# Tuning a minibinder against a lactose transporter's EIIB domain

A lone cysteine sits at this binding site, where a strand runs into a glycine-rich loop with helices nearby. The target is the PTS EIIB type-3 domain of the lactose-specific EIICB component from Lacticaseibacillus casei, and the binder is a 91-residue miniprotein. Every structure and binding outcome here is computed, not measured.

Target sequence: EVDVLVLCAGGGTSGILANALNKLSKERGLKLSAAARAYGQDMDLIKDMNMVILAPQMESMKGNLKKITDKYGVKLVTTTGRQYIELTNNGDMALDFVESNL

Starting binder: MLSKERITELYEEFAKGADDHNLHIDEDGDLVVEFFLAVPANGDPGSEERELRYGEFTFDKDTYKLTEAYMEPGNNPVAVKFFEDFKKLVQ

Modelled complex:
Amino acid sequence: EVDVLVLCAGGGTSGILANALNKLSKERGLKLSAAARAYGQDMDLIKDMNMVILAPQMESMKGNLKKITDKYGVKLVTTTGRQYIELTNNGDMALDFVESNL
Amino acid sequence: MLSKERITELYEEFAKGADDHNLHIDEDGDLVVEFFLAVPANGDPGSEERELRYGEFTFDKDTYKLTEAYMEPGNNPVAVKFFEDFKKLVQ
Repeated sequence: EVDVLVLCAGGGTSGILANALNKLSKERGLKLSAAARAYGQDMDLIKDMNMVILAPQMESMKGNLKKITDKYGVKLVTTTGRQYIELTNNGDMALDFVESNL
Repeated sequence: MLSKERITELYEEFAKGADDHNLHIDEDGDLVVEFFLAVPANGDPGSEERELRYGEFTFDKDTYKLTEAYMEPGNNPVAVKFFEDFKKLVQ
């Protein structure tokens, strides 16, 4: 099972990407689950994840997050804005992105 | 002529209407403004499902002239107006 956490700045846009991943995972019978949080919200979840996808507006927090994800052996992946929009609108691309970064 | 301060003011004003947004310096030192808009999915205004639309505006580090406007509003009229209004003010 692959557990993915998507973090955004607080606007809730990470929920769109998490939903795209969950929808495709369910349709294809995959063992992948995605959750979405704003940075600072329920951050204890990180320790239970395989991967954290950091939304582009959160680049400045990458250093702080890396300390946490390294501590728990969690993969930290950053995105650009153009990449992020592509992933949110193309579930196949989002799934491939997760798989290629594991 | 626009200044970094004026671009920042316009960014902050438009950010109030965006679902997510960012102002940052890229690898080349250029100022970048980003806006994300959550719109109803599949072109259906009644849909509760959301899709993202995106605008990214890059300004020269020395002159603060707009050097690139990367806009993906799709066919959503609110997103089109939002990004075009910002672009017109910063050109």

Each step applies one or more changes to the best design so far. Changes are always in the binder.

## Step 1: H24F/P73I

Binder H24, on strand 1, and P73, in a loop, have no lasting contact with the target. What is the impact of H24F/P73I on predicted binding strength?

Result: Predicted binding strength increases, and both changes are kept. Neither new residue settles against the target, although binder F36 now reaches target Y84. The effect may be indirect, and it cannot be assigned to either change alone.

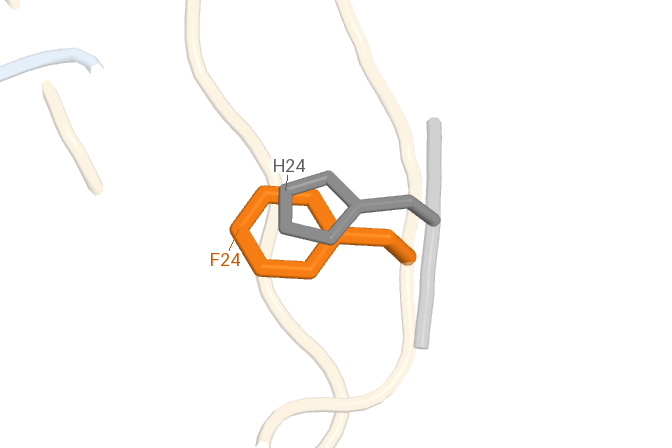
H24F, with the old side chain gray and the new one orange; target residues, blue in close-ups, are too distant to appear here. In every panel, a dashed line is a polar contact in that particular model; a bond that most other predictions lack is treated as absent in the text.

## Step 2: D20L/E56Y

Binder D20, on strand 1, hydrogen-bonds to target T13 and Q57, while E56, on strand 3, forms a salt bridge with target R82. Can you tell whether D20L/E56Y improves predicted affinity?

Result: No, predicted affinity drops steeply, and the pair is discarded. The binder can no longer be placed reliably on the target. Removing both carboxylates from their polar partners is a plausible cause, but their shares are unknown.

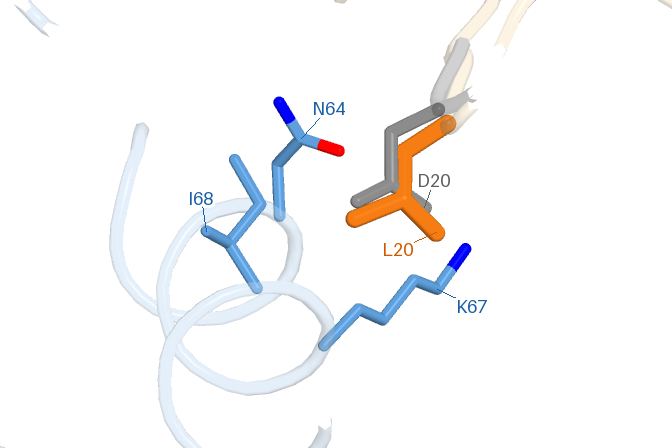
D20L, with the old binder laid onto the new pose, near target N64, K67 and I68.

## Step 3: D19T

Binder D19, on strand 1, only grazes target G11 and T13. What is the predicted binding consequence of D19T?

Result: Slight predicted decline, so D19 stays. Threonine sits more closely against G11 and T13, and binder F36 and E72 gain contacts. However, binder E49 loses its salt bridge to target K23, and binder L52 its backbone hydrogen bond to target N89. These losses may just outweigh the gains.

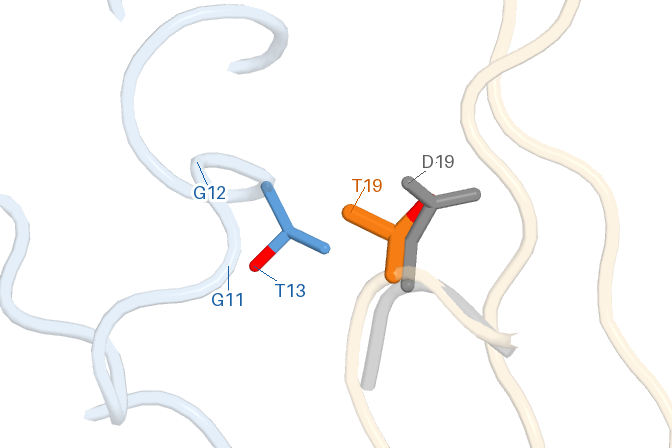
D19T beside target G11, G12 and T13.

## Step 4: N22T/E34F

Binder N22, on strand 1, rests against target Q57, and E34, on strand 2, brushes target P56 and G81. Is N22T/E34F expected to make the binder stickier?

Result: No, it is predicted to be far less sticky, and neither change is kept. No dependable bound arrangement emerges. The phenyl ring might crowd the interface, or threonine might serve Q57 poorly, but there are no contacts to judge by.

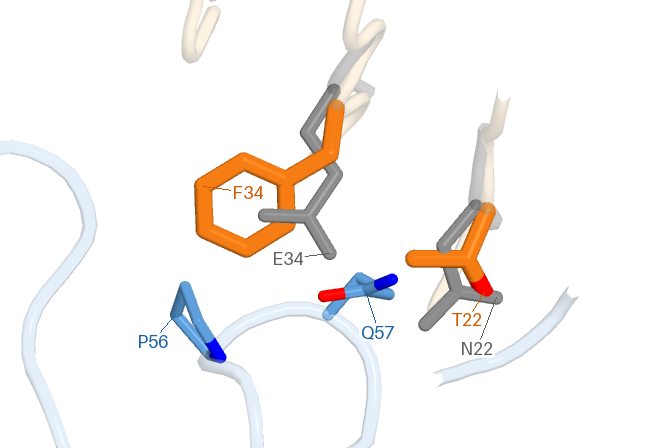
E34F and N22T, with the old binder laid onto the new pose, near target P56 and Q57.

## Step 5: D19H

Binder D19 still makes only glancing contact with target G11 and T13. If we make D19H, do we lose predicted affinity?

Result: Yes, predicted affinity falls, and the change is dropped. Histidine engages those residues no more closely. Binder F36 and E72 gain contacts, but the links from binder E49, R50 and L52 to target K23, I16 and N89, respectively, disappear. The larger ring may shift the binder while adding little itself.

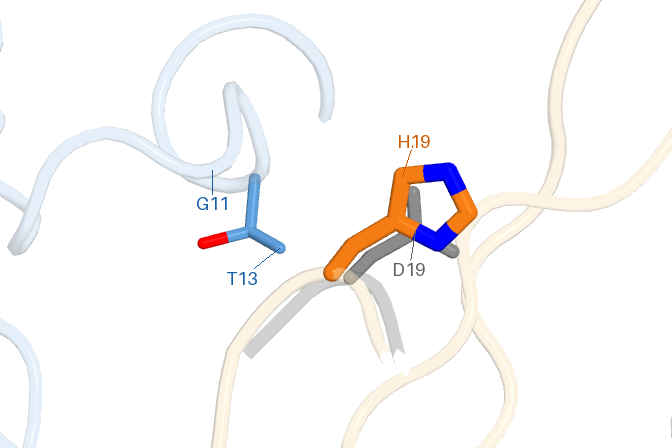
D19H beside target G11 and T13.

## Step 6: D20G

Binder D20 lies against target T13 and Q57 and hydrogen-bonds to both. Would the D20G variant be expected to bind less well than the best design so far?

Result: No, it is predicted to bind about as well, and D20 remains. Glycine gives up the hydrogen bonds and scarcely reaches Q57, while other contacts come and go across the interface. This suggests that aspartate adds little net benefit, perhaps because its bonds barely repay the cost of taking its charge out of water.

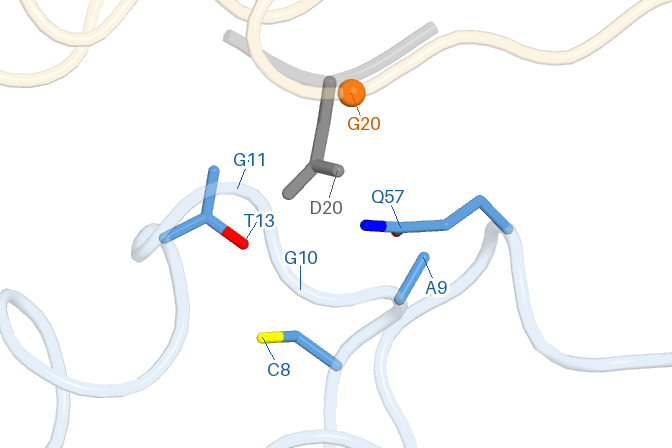
D20G with target C8, A9, G10, G11, T13 and Q57.

## Step 7: D20E

Binder D20, the partner of target T13 and Q57, is lengthened by one methylene group with its charge unchanged. How does D20E affect predicted binding strength?

Result: Predicted binding strength increases, and E20 is carried forward. Glutamate keeps the bonds to T13 and Q57, fits against target C8, A9 and G11, and hydrogen-bonds to the backbone of G10, G11, G12 and T13. Binder F36 also gains target G81. Glycine-rich loops often cradle anions with their backbone NH groups, and the extra length probably lets the carboxylate enter such a cradle.

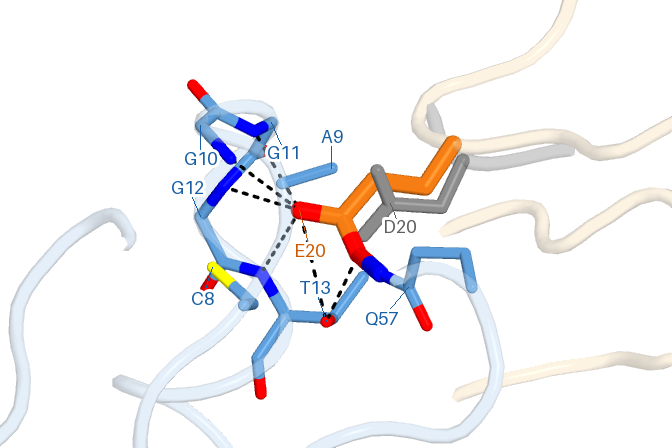
D20E with target C8 through T13 and Q57.

## Step 8: D19T/D62E

Binder D19, now next to E20, lightly touches target G11, while D62 lies in a binder loop with no regular target partner. Could you say whether D19T/D62E improves predicted affinity?

Result: Yes, predicted affinity improves, and both changes are kept. T19 settles against G11, and E62 finds no steady partner. D19T alone is slightly unfavorable in step 3, so threonine may help only once E20 occupies the target loop. An indirect contribution from D62E is also possible.

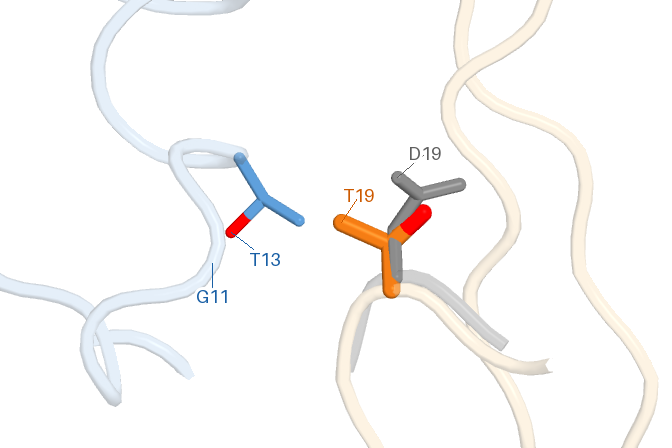
D19T next to target G11 and T13.

## Step 9: L52M

Binder L52, on strand 3, nestles into a largely hydrophobic patch formed by target helix residues T13, I16, Y84, I85 and T88. Which verdict describes the predicted binding consequence of L52M?

Result: Decline. With weaker binding predicted, L52 stays. Methionine touches the same residues, and binder E49 even gains a salt bridge to target K23, so the contacts do not explain the result. Branched leucine may simply fit better than a more flexible chain.

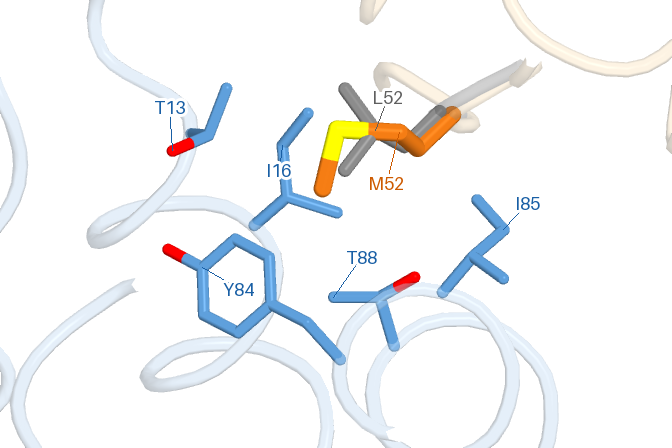
L52M among target T13, I16, Y84, I85 and T88.

## Step 10: F36I/Y70Q

Binder F36, on strand 2, covers target P56, Q57, G81 and Y84, and Y70, on strand 4, leans on target R82. Does F36I/Y70Q make the modelled binder stickier?

Result: No, it is predicted to be much less sticky, and the pair is rejected. Its position on the target becomes uncertain. Losing both broad aromatic faces probably removes useful packing, though either change could be chiefly responsible.

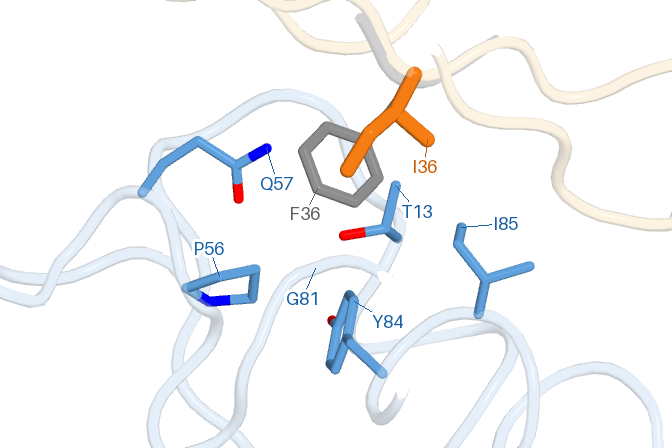
F36I with target residues including P56, Q57, G81 and Y84.

## Step 11: E20D

Binder E20 reaches target C8 and A9 and hydrogen-bonds to the backbone of G10, G11 and G12, as well as to T13 and Q57. If we make E20D, is affinity expected to suffer?

Result: Yes, predicted affinity falls sharply, so E20 is retained. Aspartate still touches T13 and Q57 but hydrogen-bonds only to T13, and binder N22 loses its contact with Q57. The charge is the same, which points to reach as the missing property.

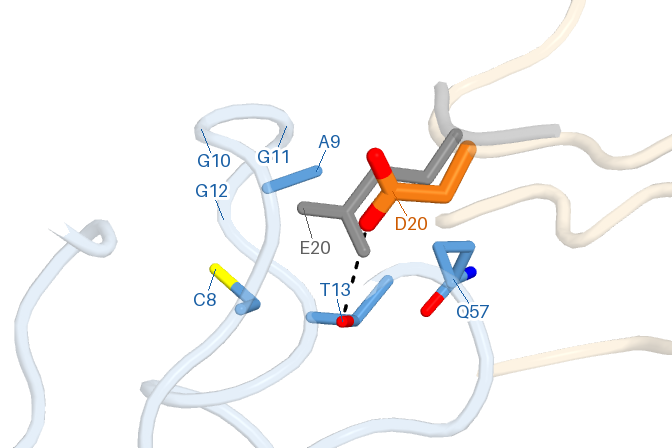
E20D with target C8 through T13 and Q57.

## Step 12: F36Y

The ring of binder F36, lying against target P56, Q57, G81 and Y84, receives a hydroxyl group. Would the F36Y variant be predicted to bind less well than the best design so far?

Result: No, it is expected to bind about as well, and F36 stays. Tyrosine keeps all those partners except G81. Binder E49 gains its salt bridge to target K23, while binder L52 loses target T88. The shared ring seems to do the work, with the hydroxyl merely tolerated.

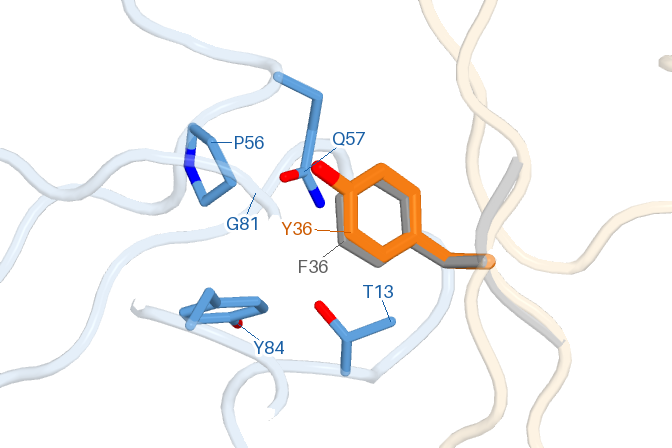
F36Y among target T13, P56, Q57, G81 and Y84.

## Step 13: E72K

Binder E72, on strand 4, rests on target I85. What does the charge reversal E72K do to predicted binding strength?

Result: Predicted binding strength increases, and K72 is adopted. Lysine also rests on I85, so the contacts alone give no explanation. A positive charge may suit the neighboring target E86 better than a negative one, although no salt bridge appears.

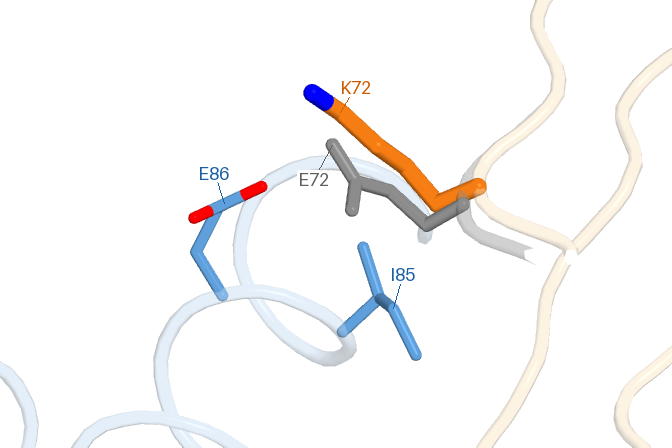
E72K beside target I85 and E86.

## Step 14: E56W

Binder E56 lies along target R82 and forms a salt bridge with it. Would you say that E56W improves predicted affinity?

Result: No, predicted affinity drops heavily, and E56 is kept. Tryptophan touches R82 but cannot pair with its charge. Binder E20 also loses its bond to target G10, and binder F36 and L52 lose target G81 and I16, respectively. The missing charge and added bulk probably disturb how the whole binder sits.

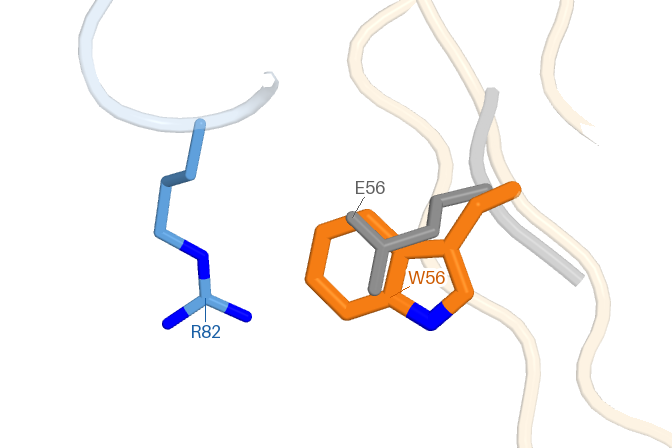
E56W beside target R82.

## Step 15: E20D

With K72 now in the binder, E20 hydrogen-bonds to the target backbone from G10 through T13 and touches C8 and A9. Briefly, what is the predicted binding consequence of E20D in this setting?

Result: A large predicted decline, and E20 stays. Aspartate bonds to T13, Q57 and the backbone of G11, but misses the rest of the loop backbone and no longer reaches C8 or A9. Binder F36 trades target G81 for T13, and binder L52 loses target I85. As in step 11, the side chain appears too short.

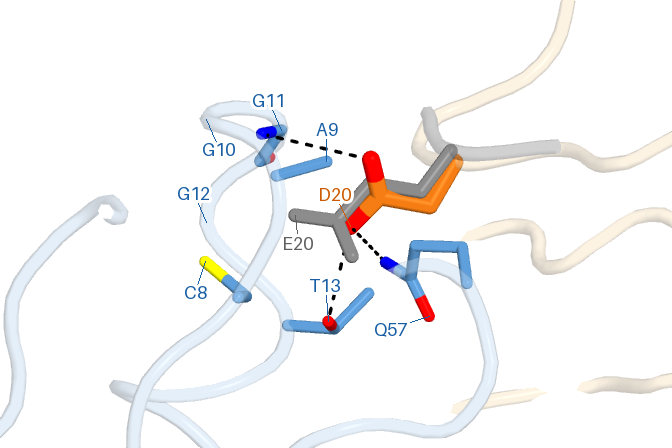
E20D near target C8, A9, G10, G11, G12, T13 and Q57.

## Step 16: T19D/R50K

Binder T19 sits against target G11, and R50, on strand 3, against target I16. Is T19D/R50K predicted to make the binder stickier?

Result: No, it is computed to be far less sticky, and both changes are dropped. K50 still meets I16, but D19 only skims G11. Binder E20 loses its contact with target A9 and its bonds to the backbone of G10 and T13. An adjacent negative charge may unsettle the glutamate, though a cost from R50K cannot be excluded.

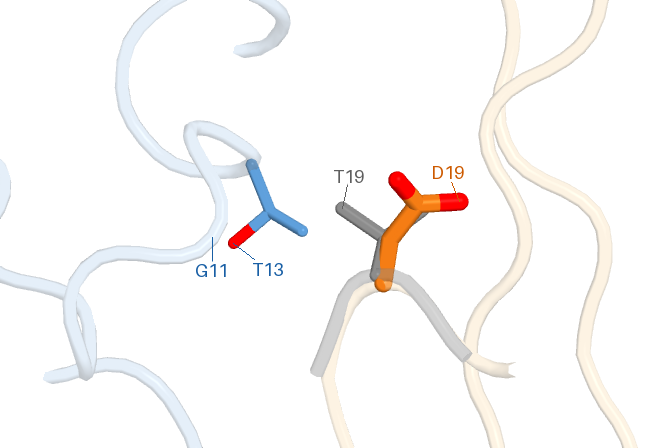
T19D beside target G11 and T13.

## The final design

The best design overall comes from step 13 and carries D19T/D20E/H24F/D62E/E72K/P73I. It is predicted to bind far better than the starting binder, with a confidently modelled interface.

Final binder: MLSKERITELYEEFAKGATEHNLFIDEDGDLVVEFFLAVPANGDPGSEERELRYGEFTFDKETYKLTEAYMKIGNNPVAVKFFEDFKKLVQ

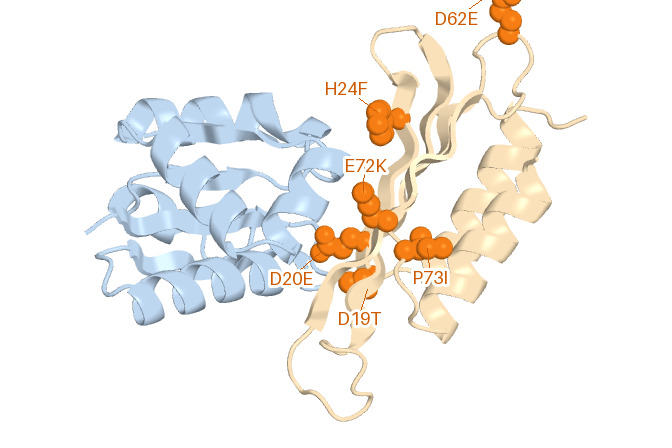
The final complex, with the target pale blue, the binder pale orange and the side chains that differ from the start as orange spheres.

## What this target wants from a binder

The predictions most clearly favor glutamate at binder position 20, long enough to place a carboxylate against the backbone of the target's glycine-rich loop. Once that glutamate is present, they favor designs with threonine at 19, although this evidence comes from paired changes.

They also favor leucine at binder position 52, in the helical patch around target I16, Y84 and I85. At 36, phenylalanine and tyrosine serve about equally against target P56 and Y84. In the final model, binder E56 and E68 pair with target R82 while Y54 and Y70 lie against it; of these, only E56 is tested alone. At 72, near target E86, lysine is preferred to glutamate. H24F/P73I is favorable as a pair despite lacking steady target contact.

The predictions argue against shortening E20 to aspartate, replacing E56 with a bulky aromatic, or putting histidine at 19 or methionine at 52. They also strongly disfavor D20L/E56Y, N22T/E34F, F36I/Y70Q and T19D/R50K, each judged only as a pair.